Mutating a nanobody against a tetrahaem cytochrome domain

The target is a tetrahaem cytochrome domain-containing protein from Gammaproteobacteria.

Target sequence: MKTILTAMLSLLLTVTASWVYADAEPDWKSLATEYTLKPHHQKLKFDCVMCHQGNDPEAFEPLETESCLSCHGSAKIVADRLQFMDPNHTNPHNSFHDGLSLDCYECHAEHEPSTNLCADCHTTTSWMGKVP

Starting nanobody (VHH): QVQLQESGGGLVQAGGSLRVSCAASGRIVEKYLMAWFRQAPGKEREFLAAMNSDGSTKYGDSVRGRFTISRDYAKNSVDLQLDGLRPEDTAVYYCAAVFRKRVTVRPERYRYWGQGTQVTVSS

Computed backbone of the complex, before any changes:
């Protein structure tokens, strides 16, 4: 009577503990569909953690400039890609206002449309393409 | 996803005060540019105040000296104190957020919006 009841209660506790297994793995495929990348990064087939820190999407934070430069090198390297614009003072990555110090996220976004910061004050259609 | 919810609107007499609050999800008030706008019927959204993540602020000309923006990390909120209220301050008050350092008064620059809270000022 007491020994059988004690053994059955111990088995129930071990079974219930097994049922509380956490579903620890994020649904990366669903997240990739919801948070699409810009075409030029899409072609590289990046995982979320190639840009974001950690493995918990609920804790992801917006990326700082340093994250972008970990692949793109430096602000100078990025600016030099458009150095042909420097004589006209129209290089957005080496502007008269900010030089090399403007943060990437002031214009660029990965999961939403990017913004042309220069257009707040300038008509840019003659010298600046769409911000990727 | 960023979620914003305004509260604290209501009816107040001219000359009175009111505090509106914007509760945010996650670490939004800590990381994001936060702003308050208002919209009266038939008018465009008007910039009132902004606070970026480093605590710097900007105020619209119509409300400078009467409205004060502040943040409360314990409540994870950004608040706007409305003093010296006038009937022309009657509007829906909106909270907005975007991940930027540079303050902007342009509503189209803000990515996330709350549903708004009504402030009505009687004469």
């Amino acid at each position: 009577m007491k020994t059988i009841l004690t053994a059955m209660l111990s088995l129930l506790l071990t079974v219930t503990a097994s049922w509380v297994y956490a579903d620890a793995e994020p649904d990366w495929k669903s997240l990739a569909t919801e948070y699409t990348l810009k075409p030029h990064h899409q072609k590289l087939k990046f995982d979320c953690v190639m840009c974001h820190q950690g493995n918990d999407p609920e804790a992801f934070e917006p990326l700082e400039t340093e994250s972008c430069l970990s692949c793109h090198g430096s602000a100078k390297i990025v600016a030099d890609r458009l150095q042909f614009m420097d004589p006209n003072h129209t290089n957005p990555h080496n502007s008269f206002h900010d030089g090399l110090s403007l943060d990437c996220y002031e214009c660029h976004a990965e999961h939403e449309p990017s913004t042309n910061l220069c257009a707040d004050c300038h008509t840019t259609t003659s010298w600046m393409g769409k911000v990727p | 996803q960023v979620q914003l919810q305004e509260s604290g609107g209501g009816l107040v007499q001219a000359g009175g005060s009111l505090r509106v609050s914007c509760a945010a999800s996650g670490r939004i008030v800590e990381k994001y540019l936060m702003a308050w706008f208002r919209q009266a019927p038939g008018k465009e959204r008007e910039f009132l105040a902004a606070m970026n993540s480093d605590g710097s602020t900007k105020y619209g000309d119509s409300v400078r000296g009467r409205f004060t923006i502040s943040r409360d990390y314990a409540k994870n909120s950004v608040d706007l104190q409305l003093d010296g209220l006038r009937p022309e301050d009657t509007a829906v008050y909106y909270c907005a957020a975007v991940f930027r350092k540079r303050v902007t008064v342009r509503p189209e620059r803000y990515r996330y919006w709350g549903q708004g809270t009504q402030v009505t000022v009687s004469s």

The site spans helices and loops, where acidic target residues such as Glu61, Asp98, Glu106, Glu112 and Asp120 mix with Pro62, Tyr105 and Leu117. The nanobody meets it through its CDR1 and CDR3 loops. Numbering is sequential along each chain and follows no antibody scheme.

All structures and binding effects here are computed, not measured. Each variant is made from and compared with the best design so far, called the parent sequence. All mutations are in the binder.

1. What happens to binding when Y112F is introduced? Prediction: Binding stays about the same, and the parent sequence is kept. Tyr112 in CDR3 only grazes target Glu112, and phenylalanine makes no lasting contact, so the hydroxyl appears to contribute little here.

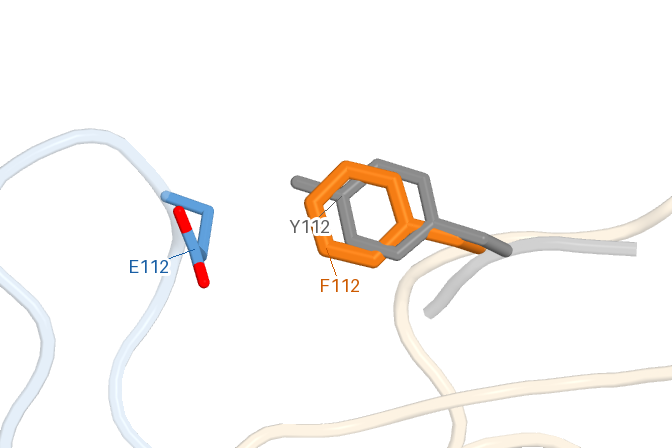
Y112F beside target Glu112, with the old side chain gray, the new one orange and the target blue. Throughout, dashed lines are the polar contacts of just the one model drawn; only those that persist from model to model count as bonds in the text.

2. Relative to the parent sequence, would F99G raise or lower binding? Prediction: Lower it, most likely, so the mutation is dropped. Phe99 in CDR3 rests against target Pro62 and Tyr105. The variant cannot be placed reliably on the target, but glycine has no side chain to replace that ring, which probably explains the loss.

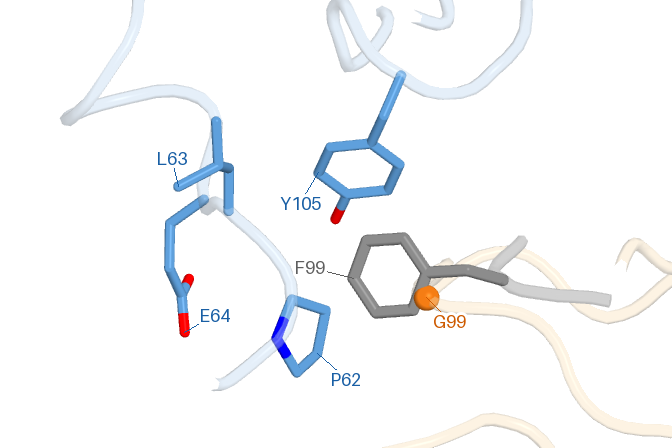
F99G with target Pro62, Leu63, Glu64 and Tyr105.

3. Is binding preserved in the variant with Y32K, K101R and R102Y? Prediction: No, it is greatly reduced, and the parent sequence stays. Tyr32 in CDR1 lies against target Pro62. In CDR3, Lys101 and Arg102 form salt bridges with target Asp103 and Asp98 respectively, and both hydrogen-bond through their backbones to target Glu106. The new contacts are uncertain; lost ring packing and a lost charge pair are both plausible causes.

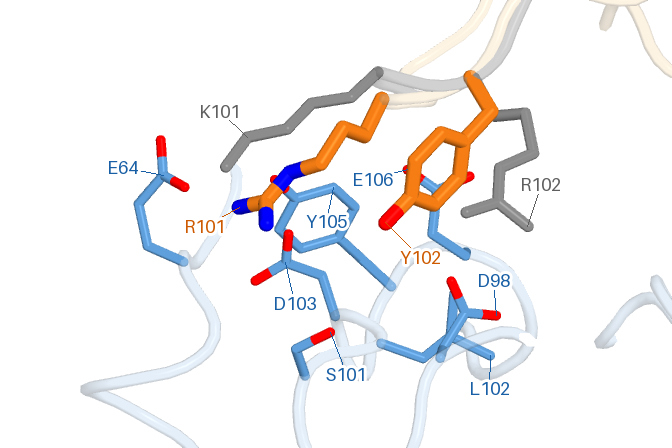
K101R and R102Y overlaid on the parent's pose, near target Asp98, Asp103, Tyr105 and Glu106.

4. How do R27N, Y32I and R109S alter the interaction? Prediction: It is diminished, and none is kept. In the parent sequence, Arg27 in CDR1 pairs with target Glu61, Tyr32 touches target Pro62, and Arg109 in CDR3 pairs with target Asp120. No dependable structure emerges, though removing positive charges opposite an acidic surface may contribute.

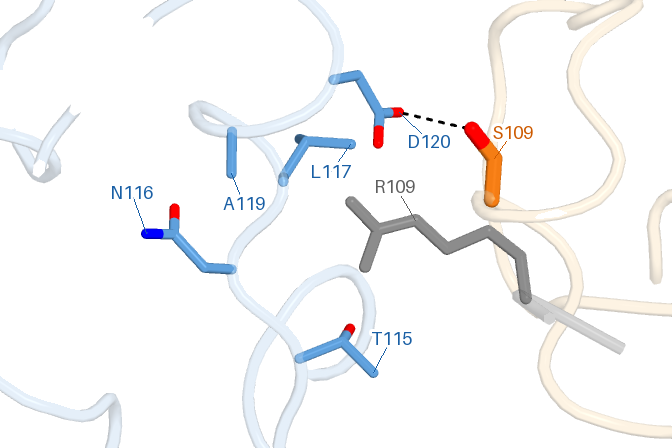
R109S with target Thr115, Asn116 and Asp120.

5. What happens to binding with Y32R, R102I and Y112W? Prediction: Binding decreases sharply, so the parent sequence stands. Binder Tyr32 loses the ring that meets target Pro62, and isoleucine cannot reproduce Arg102's salt bridge to target Asp98. Tryptophan adds bulk where contact was marginal. The variant's placement is unresolved, and no single mutation can be blamed.

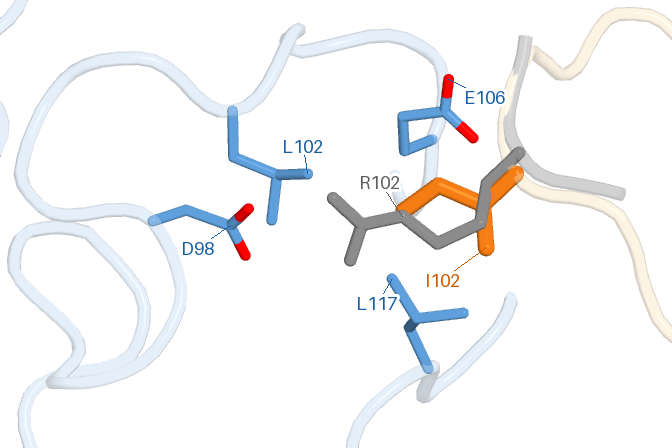
R102I with target Asp98, Leu102, Glu106 and Leu117.

6. Would R27K, R100N and R102G together raise or lower binding? Prediction: Lower it, most likely by a lot, and they are discarded. Arg100 in CDR3 hydrogen-bonds to target Thr115 and the backbone of target Glu106. Lysine keeps the charge at binder position 27, but positions 100 and 102 lose both charge and reach. That is a likely cost, although the new contacts cannot be assigned.

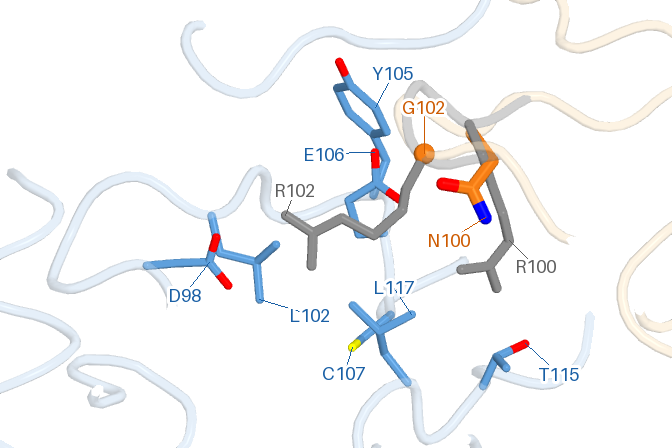
R100N and R102G overlaid on the parent's pose, near target Asp98, Glu106 and Thr115.

7. Is binding preserved in the T104I variant? Prediction: No, it is reduced, and threonine stays. Thr104 in CDR3 just reaches target Asp120. Isoleucine's position is uncertain, but a larger side chain with no hydroxyl is probably a poor neighbor for that carboxylate.

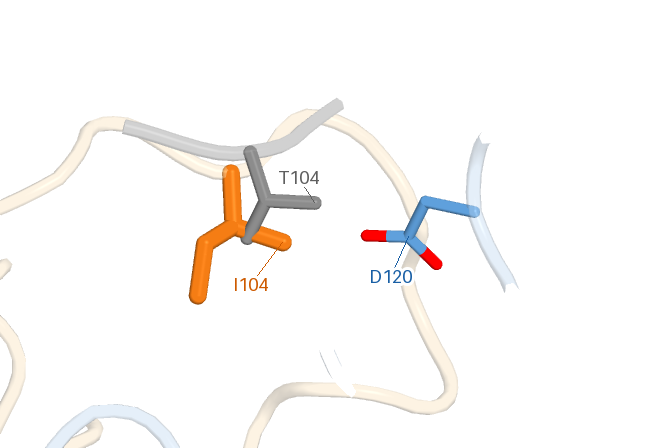
T104I beside target Asp120.

8. How do R102H and T104K alter the interaction? Prediction: It is diminished, and neither is kept. Histidine is shorter than arginine and mostly neutral, so it may give up the salt bridge to target Asp98. Lysine could in principle pair with target Asp120, but there is no reliable structure to show whether it does.

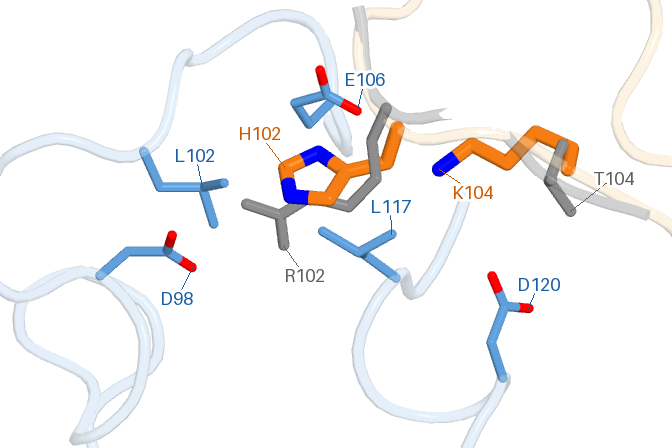
R102H and T104K with target Asp98, Glu106, Leu117 and Asp120.

9. What happens to binding with T104S, R109N and R111N? Prediction: Binding increases, and this CDR3 variant becomes the parent sequence. Ser104 hydrogen-bonds to target Asp120, which threonine only brushed. Asn109 trades a salt bridge with that aspartate for a hydrogen bond and keeps its contacts with target Thr115 and Asn116. Asn111 loses the salt bridge to target Glu112 but still lies against it, and bonds to the backbone of target Pro113. Elsewhere, binder Tyr112 gains a hydrogen bond to target Glu112, while binder Lys101 and Arg106 lose salt bridges. Short polar side chains seem to suit this patch, though their separate effects are unknown.

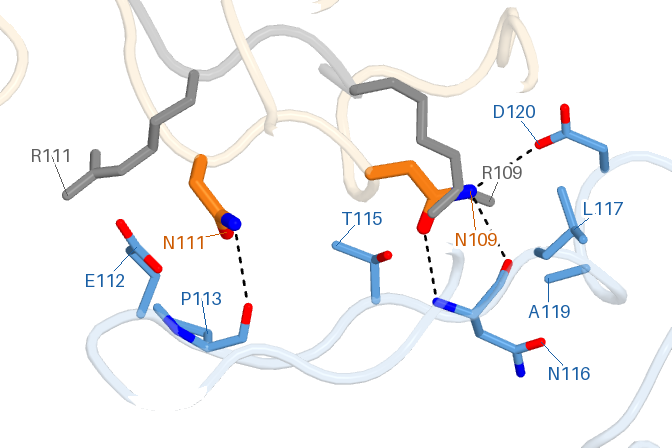
R109N and R111N with target Glu112, Pro113, Thr115, Asn116 and Asp120.

10. Relative to the parent sequence, would I28G and F99W raise or lower binding? Prediction: Raise it, most likely, and both carry forward. Trp99 keeps the packing against target Pro62 and Tyr105 and adds a hydrogen bond to the backbone of target Leu63; unlike phenylalanine, tryptophan has a ring NH to donate. In CDR1, Gly28 skims target Phe60 and Pro62, where isoleucine had no stable contact. Neighboring Arg27 shifts from target Glu61 to target Tyr35, Pro57 and Glu58. Either mutation, or both, may supply the gain.

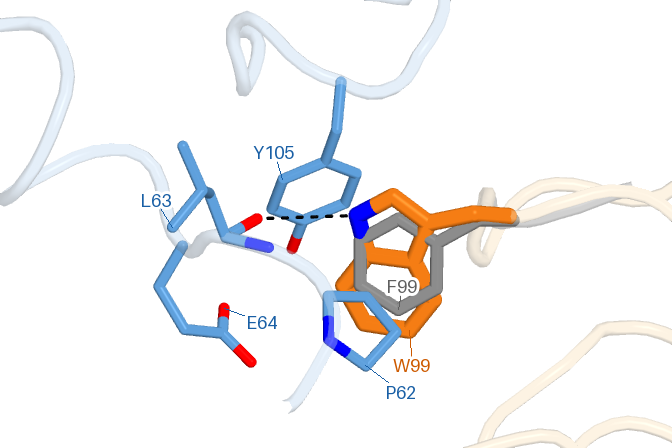
F99W with target Pro62, Leu63, Glu64 and Tyr105.

11. Is binding preserved with V98D and R102Y? Prediction: No, it is greatly reduced, and both are dropped. Tyr102 keeps the backbone bond to target Glu106 and contact with target Leu117, but loses the salt bridge to target Asp98 and the packing against target Leu102 and Glu106. Also in CDR3, the binder's new Asp98 lacks valine's faint contact with target Thr115. Both mutations shift the binder's charge toward negative, which this acidic site probably disfavors.

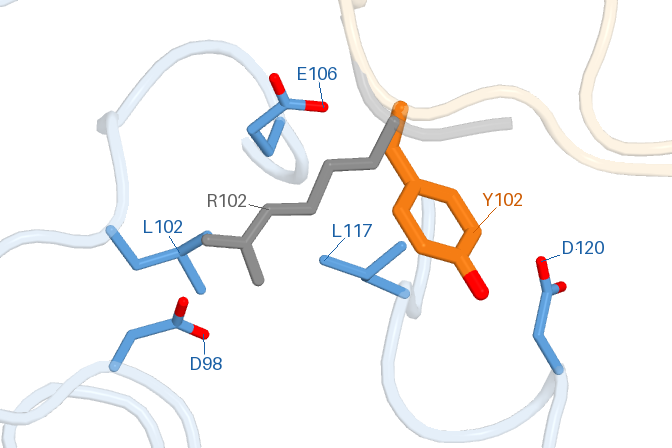
R102Y with target Asp98, Leu102, Glu106 and Leu117.

12. How does S104N alter the interaction? Prediction: It is diminished, so serine stays. Asparagine loses the hydrogen bond to target Asp120. Binder Arg100 and Arg102 also lose their packing against target Leu117, and Asn109 its bond to target Asn116. Polarity alone seems insufficient here, perhaps because the larger amide fits poorly.

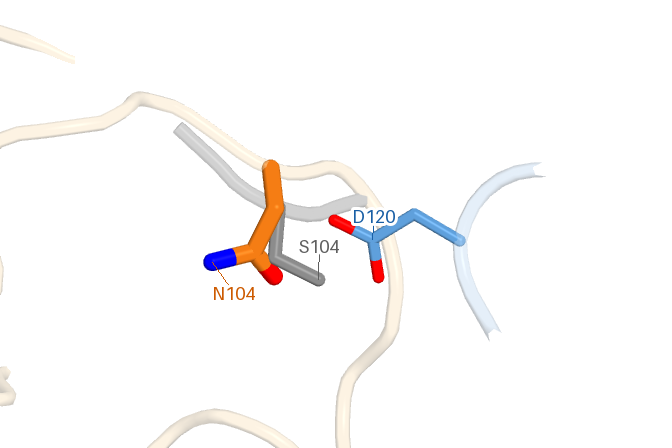
S104N beside target Asp120.

13. What happens to binding when V103L is introduced? Prediction: Binding stays essentially put, and valine is retained. Either side chain at this CDR3 position makes only glancing contact with target Asp120, so the extra carbon apparently has little to act on.

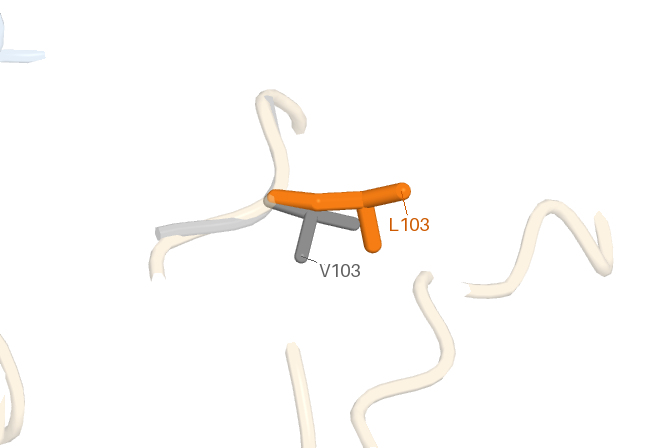
V103L, with no target residue near enough to draw.

14. Would E30K be expected to raise or lower binding? Prediction: Raise it, most likely, and it joins the parent sequence. Neither residue at this CDR1 position holds a contact with the target. Binder Lys31 gains packing against target Pro62, while Arg100 loses it against target Leu117. These contacts do not clearly explain the gain; longer-range attraction to the acidic surface is one possibility.

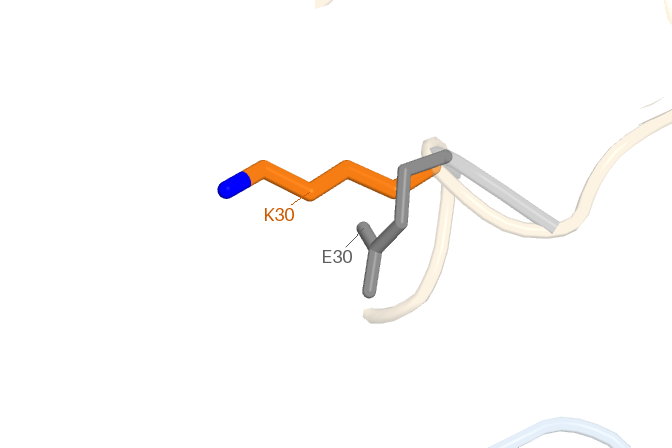
E30K, with no target residue near enough to draw.

15. Is binding preserved with R27S, R102K and S104L? Prediction: No, it is greatly reduced, and the parent sequence stands. Ser27 bonds to the target backbone but loses arginine's salt bridge to target Glu58 and its bond to target Tyr35. Leu104 replaces the hydrogen bond to target Asp120 with packing against that residue and target Leu117, while Asn109 loses its contacts with target Thr115 and Asn116. Lys102 reproduces arginine's contacts, which hints that the cost lies with the other mutations but does not prove it.

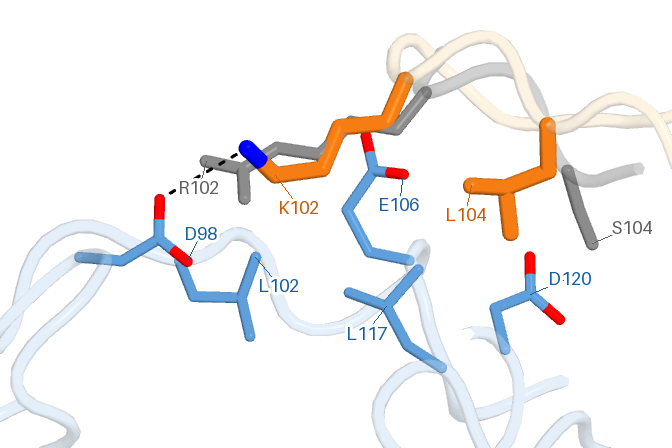
R102K and S104L with target Asp98, Glu106, Leu117 and Asp120.

The best design carries I28G, E30K, F99W, T104S, R109N and R111N. It is predicted to bind far better than the start, and its interface is modelled with confidence.

Final sequence: QVQLQESGGGLVQAGGSLRVSCAASGRGVKKYLMAWFRQAPGKEREFLAAMNSDGSTKYGDSVRGRFTISRDYAKNSVDLQLDGLRPEDTAVYYCAAVWRKRVSVRPENYNYWGQGTQVTVSS

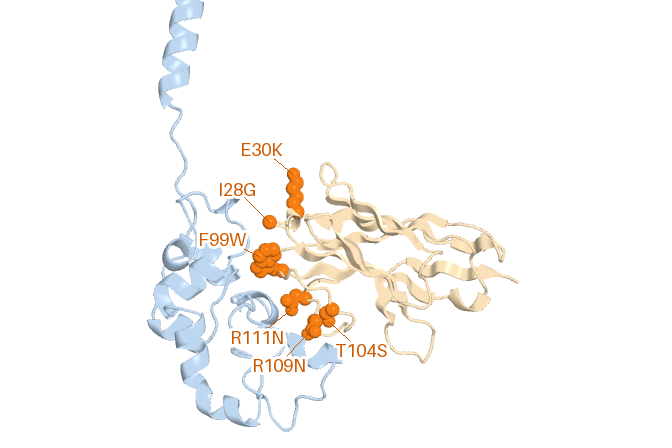
The final complex, with the target pale blue, the binder pale orange and the mutated side chains as orange spheres.

Against this target, the predictions favor a CDR3 with an aromatic residue at position 99, lying against target Pro62 and Tyr105, followed by long, positive side chains. Binder Arg100, Lys101 and Arg102 pair with target Glu106, Glu64 and Asp98 respectively. Every variant replacing Arg102 fares worse, though none changes it alone. Along the target stretch from Glu112 to Asp120, the predictions favor small hydrogen-bonding residues: Ser104, Asn109 and Asn111 as a set. In CDR1 they favor positive charge at positions 27, 30 and 31, with Tyr32 kept against target Pro62. They argue against removing the ring at binder position 99, stripping charge from positions 100 to 102, or placing a bulky side chain at position 104.